# Binding a strand edge and helix on an Ivy family lysozyme inhibitor

How can a small protein satisfy exposed backbone groups, cover hydrophobic side chains and accommodate positive charges all at once? That is the problem posed by this site on the Ivy family c-type lysozyme inhibitor from Methylobacterium fujisawaense.

Target sequence: MRRLLHVVVTVAALAPLPAQPVEPLGAALTFPQLVAGNPAYRMAWDRLLAEIPATDQKATFMRSLAGPATPMHAVGGDGRLLMVGTLCEPRNCDANDVVVVMIPPTNRMYAVHRRRVDVPLHLRFLGHPDPAMRAILIGQAKLADRPQAAR

Starting minibinder sequence: VKVDNSIKQIEFMYVDGEYLALVEYKNGDEFLYEFKTKKSYLKVLRKGRSLGIPVSPLDDNQPVDDSEI

Every structure and outcome here comes from computation, not from an assay. Each candidate is compared with the baseline, the best design so far. The binder has 69 residues, so all residues numbered above 100 are the target's.

At the start, the binder's third strand pairs with target Leu121 and Leu123, while its glutamates form salt bridges with Arg134 and Lys142 on a target helix.

## The pairing strand and its neighbour

What follows from mutating Tyr33 to Met, where the binder's ring rests on target Pro120? The candidate ranks lower and cannot be placed reliably on the target. A flat aromatic ring may suit proline better than a flexible chain does.

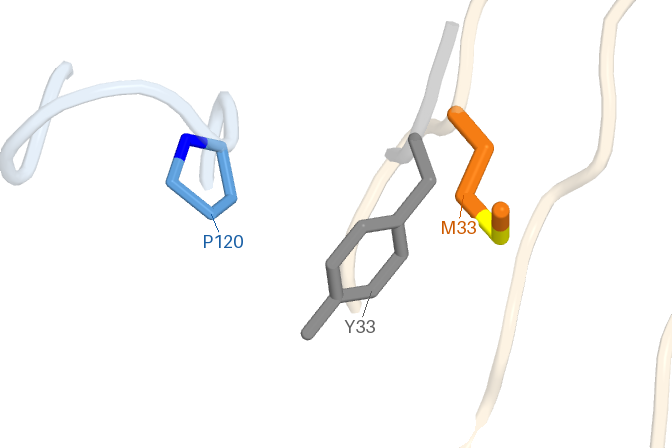
Tyr33 to Met beside Pro120, with the old side chain gray, the new one orange and the target blue. The close-ups each come from a single predicted structure, whose polar contacts are dashed; the text goes by what most predictions agree on, which may be fewer bonds.

Binder Glu30 makes a backbone hydrogen bond with target Leu123, so what does Glu30 to Ser do? The ranking hardly moves, and Glu stays. Serine keeps the bond, which presumably needs no particular side chain.

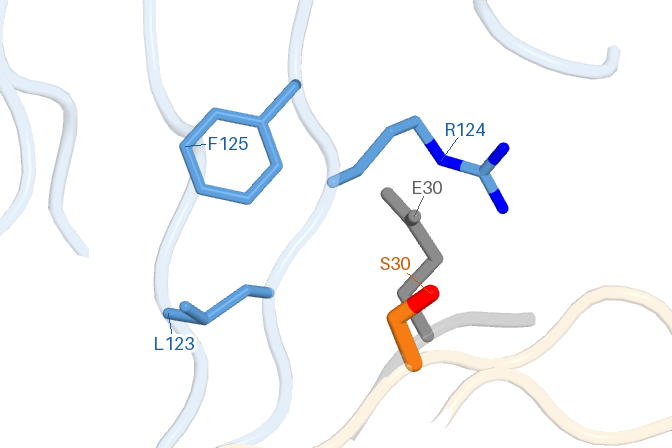
Glu30 to Ser, with target Leu123, Arg124 and Phe125.

How does Leu20 to Ile fare, on the second strand, where leucine only grazes target Ile138 and Lys142? It outperforms the baseline in silico and is carried forward. Ile20 lies against Lys142, while binder Val15 reaches Ile138, Asp16 forms a salt bridge with Arg146, and Glu30 meets Phe125. The beta-branched side chain may steady the sheet against the target.

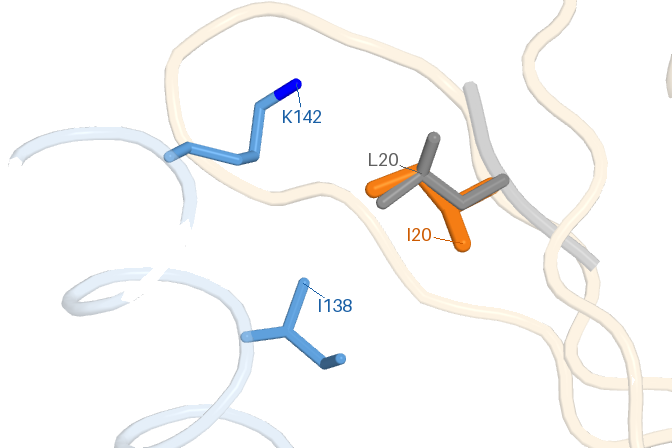
Leu20 to Ile, with target Ile138 and Lys142.

What about Leu22 to Ala, Phe31 to Leu and Leu32 to Met together? Leu22 touches target Phe125, Phe31 covers Pro120 and His122, and Leu32 contacts Leu123 and Ile138 while pairing with the Leu121 backbone. The combination is predicted to weaken binding. Positions 31 and 32 keep their partners, but Ala22 leaves Phe125 and Val15 leaves Ile138. Lost hydrophobic contact may outweigh gains such as a Glu30 salt bridge to Arg134, though no single mutation can be blamed.

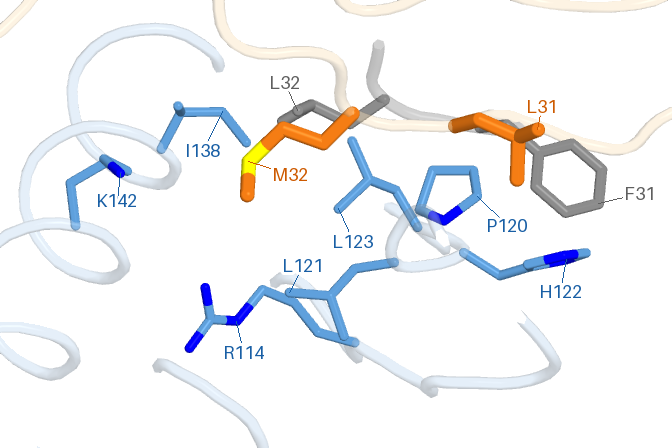
Leu32 to Met and Phe31 to Leu, with target residues including Pro120, His122, Leu123 and Ile138.

## The first strand and the target helix

Binder Glu11 forms a salt bridge with target Arg134; what happens with Glu11 to Val? This candidate ranks far lower. Val11 finds no stable partner, and Val15 loses Ile138. Glu30 pairs with Arg134 instead, apparently a poor substitute for the original bridge.

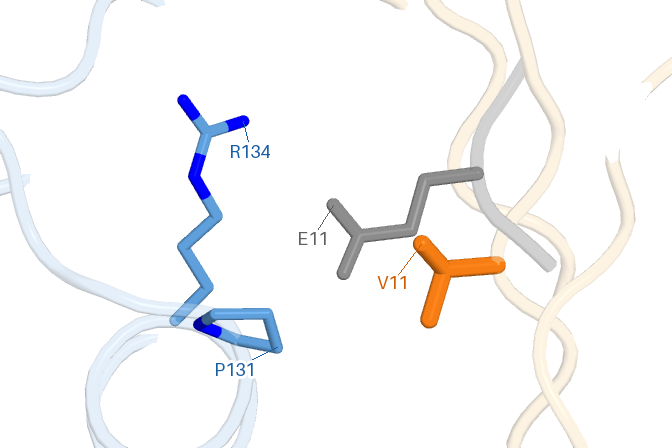
Glu11 to Val, with target Pro131 and Arg134.

How do Glu11 to Ala, Met13 to Phe and Phe31 to Met behave together? Glu11 pairs with Arg134, Met13 lies on Ala135 and Ile138, and Phe31 on Pro120 and His122. The candidate underperforms badly in silico. Phe13 and Met31 keep those contacts, but Ala11 has none, the binder shifts and Val15 leaves Ile138. The missing Glu11 bridge is a plausible contributor, even with Glu30 again reaching Arg134.

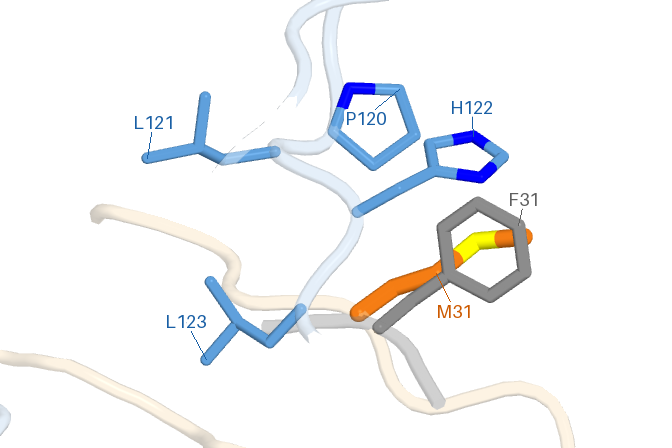
Phe31 to Met, with target Pro120 through Leu123.

## The third strand and the helix end

What does Phe31 to Gln do, where the ring covers target Pro120 and His122? Predicted binding weakens. Gln31 touches both residues and binder Asp29 gains a hydrogen bond to His122, but Val15 loses Ile138. A polar amide probably covers this patch less well than a hydrophobic group.

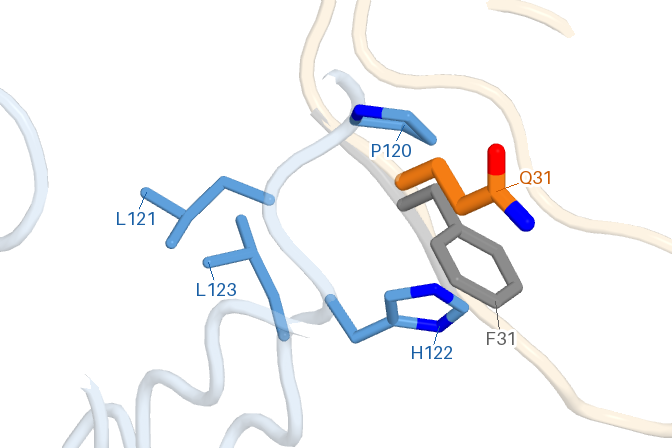
Phe31 to Gln, with target Pro120 through Leu123.

And Tyr33 to Arg, at the contact with target Pro120? It ranks lower. Arg33 makes no lasting contact, and Val15 slips off Ile138. Together with the methionine result, this suggests a preference for a ring here.

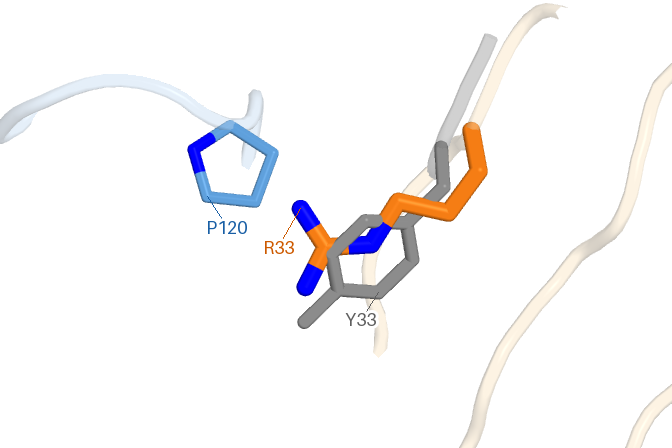
Tyr33 to Arg, with target Pro120.

What comes of pairing Asp16 to Phe with Leu32 to Ser? Asp16, in a loop, touches Lys142 and bridges to Arg146; Leu32 contacts Leu123 and Ile138 and bonds to the Leu121 backbone. The result is about level, so the baseline stands. The binder shifts, Phe16 settles on Gly139 and Leu143, and Ser32 keeps the backbone bond and Leu123, while positions 15 and 32 both lose Ile138. New loop packing may offset the losses.

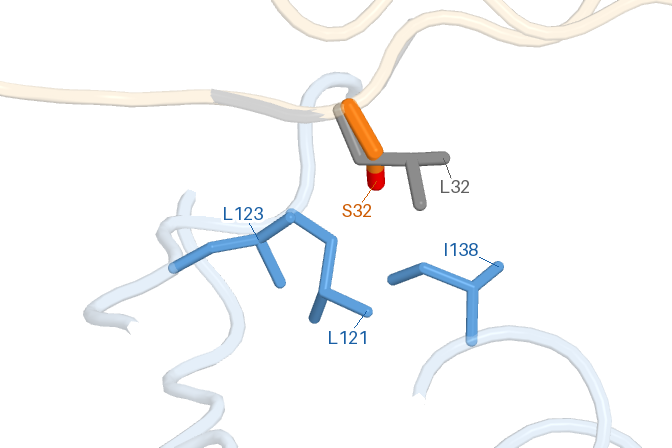
Leu32 to Ser, with target Leu121, Leu123 and Ile138.

How does the binder respond to Val15 to Ile, Phe31 to Met and Glu34 to Asp? Val15 meets Ile138, Phe31 covers Pro120 and His122, and Glu34 bridges to Lys142. Predicted binding is essentially unchanged, and none is kept. Those contacts all survive, with Ile15 adding Ala135 and Glu30 leaning on Leu123. Each replacement seems to preserve the relevant chemistry.

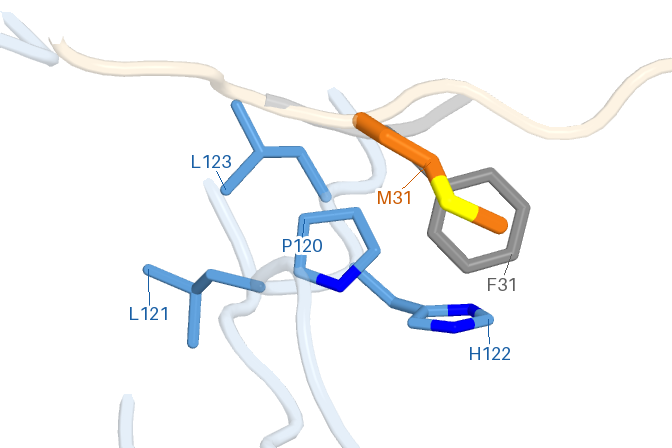
Phe31 to Met, beside target Pro120, Leu121, His122 and Leu123.

What of Met13 to Phe, Glu30 to Asp and Glu34 to Lys? Met13 lies on Ala135 and Ile138, Glu30 bonds to the Leu123 backbone and touches Phe125, and Glu34 pairs with Lys142. The candidate ranks far below the baseline, with no dependable binding arrangement. Repulsion between Lys34 and Lys142 is one possible cause and the bulk of Phe13 another, but the effects cannot be separated.

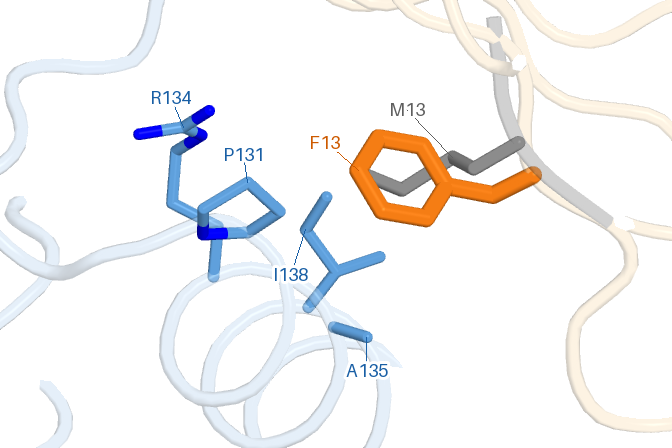
Met13 to Phe, with target Pro131, Arg134, Ala135 and Ile138.

Binder Asp29 touches His122, and Glu30 meets Leu123 and Phe125; how do Asp29 to Glu and Glu30 to Met fare? The pair is predicted to strengthen binding, and both join the baseline. Glu29 only brushes His122, while Met30 retains the backbone bond to Leu123 and the Phe125 contact. The contacts do not explain the gain, although methionine may be a better neighbour for an aromatic ring.

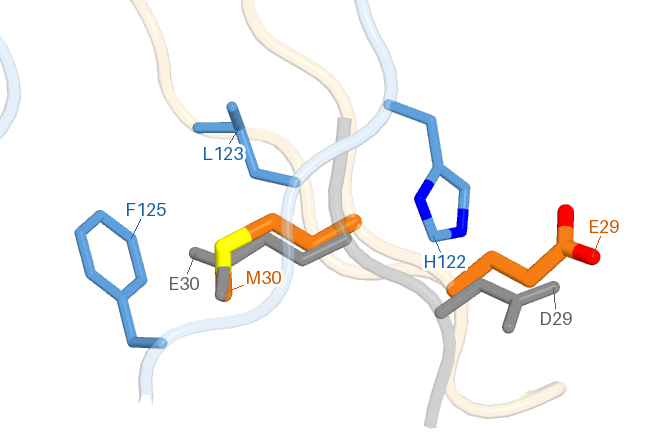
Glu30 to Met and Asp29 to Glu, with target His122, Leu123 and Phe125.

## The sheet face and loops along the helix

What results from Met13 to Gly, Val15 to Ile and Asp66 to Glu? In this baseline, Met13 and Val15 both contact Ala135 and Ile138, while loop residue Asp66 has no regular target partner. The candidate ranks higher, and all three are kept. Gly13 and Glu66 make no persistent contact, but Ile15 and Asp16 now touch Lys142. Binder Leu58 also rests on Pro131 and forms a backbone hydrogen bond with Ala132. Removing bulk at position 13 may let the helix approach, though the credit belongs to the group.

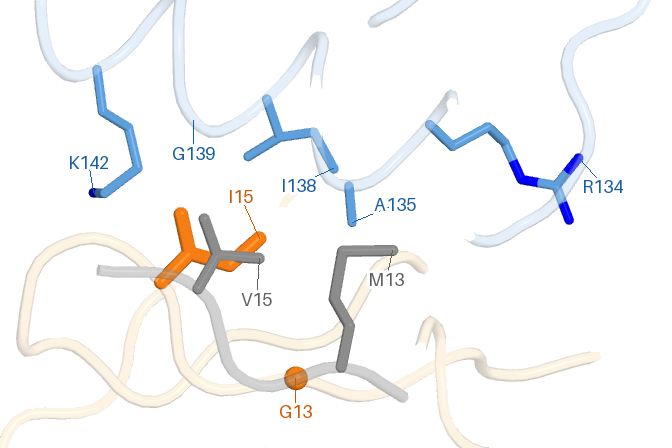
Val15 to Ile and Met13 to Gly, with target Arg134, Ala135, Ile138, Gly139 and Lys142.

Where binder Leu22 meets target Phe125, what does Leu22 to Met change? It underperforms in silico. Met22 keeps Phe125 and adds Leu123 and Arg134, and Leu32 gains packing against Leu121. These extra contacts do not account for the decline; leucine's less flexible shape may simply fit better.

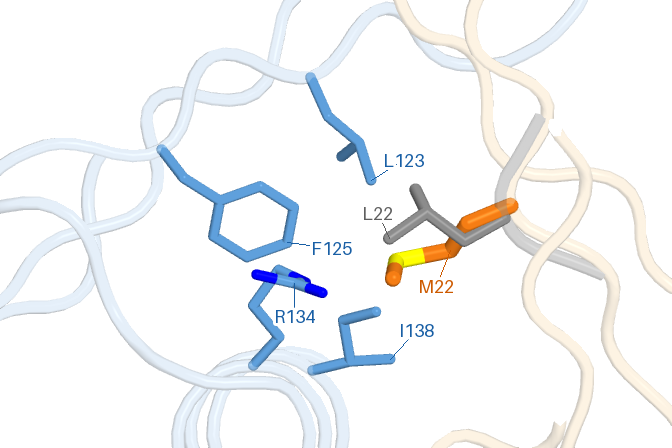
Leu22 to Met, with target Leu123, Phe125, Arg134 and Ile138.

How does Asp16 to Trp compare, given that aspartate touches Lys142 and bridges to Arg146? The two rank about equally, and Asp stays. Trp16 lies against Gly139, Lys142 and Leu143 and hydrogen-bonds to the Gly139 backbone, which plausibly compensates for the lost salt bridge.

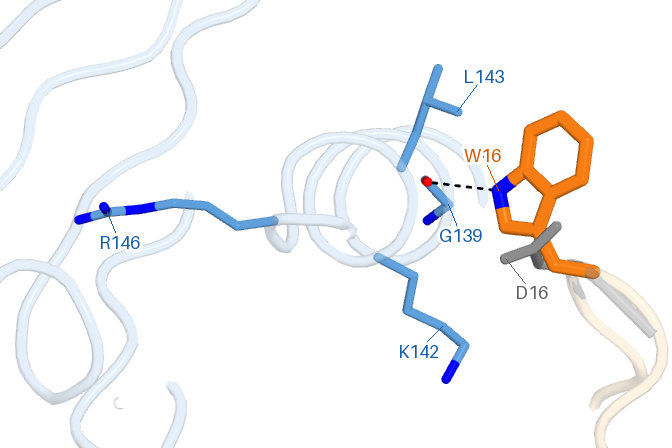
Asp16 to Trp, with target Gly139, Lys142, Leu143 and Arg146.

What if Glu11 to Leu and Leu22 to Glu swap the side chains that meet target Arg134 and Phe125? Binding is predicted to weaken greatly. Leu11 touches Pro131, while Glu22 lies on Phe125 and bridges to Arg134. The placement of the charge seems to matter, perhaps because a carboxylate at position 22 sits in hydrophobic surroundings.

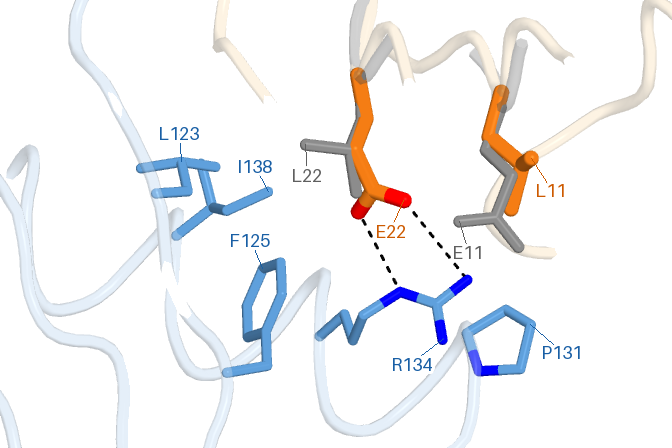
Leu22 to Glu and Glu11 to Leu, with target Leu123, Phe125, Pro131, Arg134 and Ile138.

## The whole interface

The best design carries Met13 to Gly, Val15 to Ile, Leu20 to Ile, Asp29 to Glu, Glu30 to Met and Asp66 to Glu. It ranks far higher than the start, and its interface is confidently predicted.

Its sequence: VKVDNSIKQIEFGYIDGEYIALVEYKNGEMFLYEFKTKKSYLKVLRKGRSLGIPVSPLDDNQPVDESEI

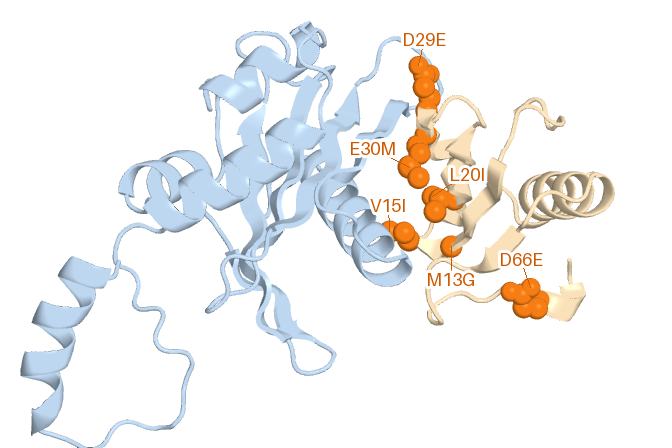
The final complex, with the target pale blue, the binder pale orange and the changed side chains as orange spheres.

What does this target want from a binder? The predictions favor backbone pairing from binder positions 30 and 32 to target Leu123 and Leu121, with a hydrophobic residue at 31 and tyrosine at 33 over Pro120. They favor leucine at 22 against Phe125, isoleucine at 20, and glutamate at 11 facing Arg134. Acidic residues at 18 and 34 remain paired with Lys142, while position 16 accepts either aspartate or a large aromatic. Met30, Gly13 and Ile15 are favored as parts of combinations, the latter two in a design that brings Leu58 onto the helix.

The predictions disfavor removing or relocating the Glu11 charge, replacing Leu22 or Tyr33, and putting glutamine at 31. Phe13 and Lys34 also warrant caution, though they appear only alongside other mutations.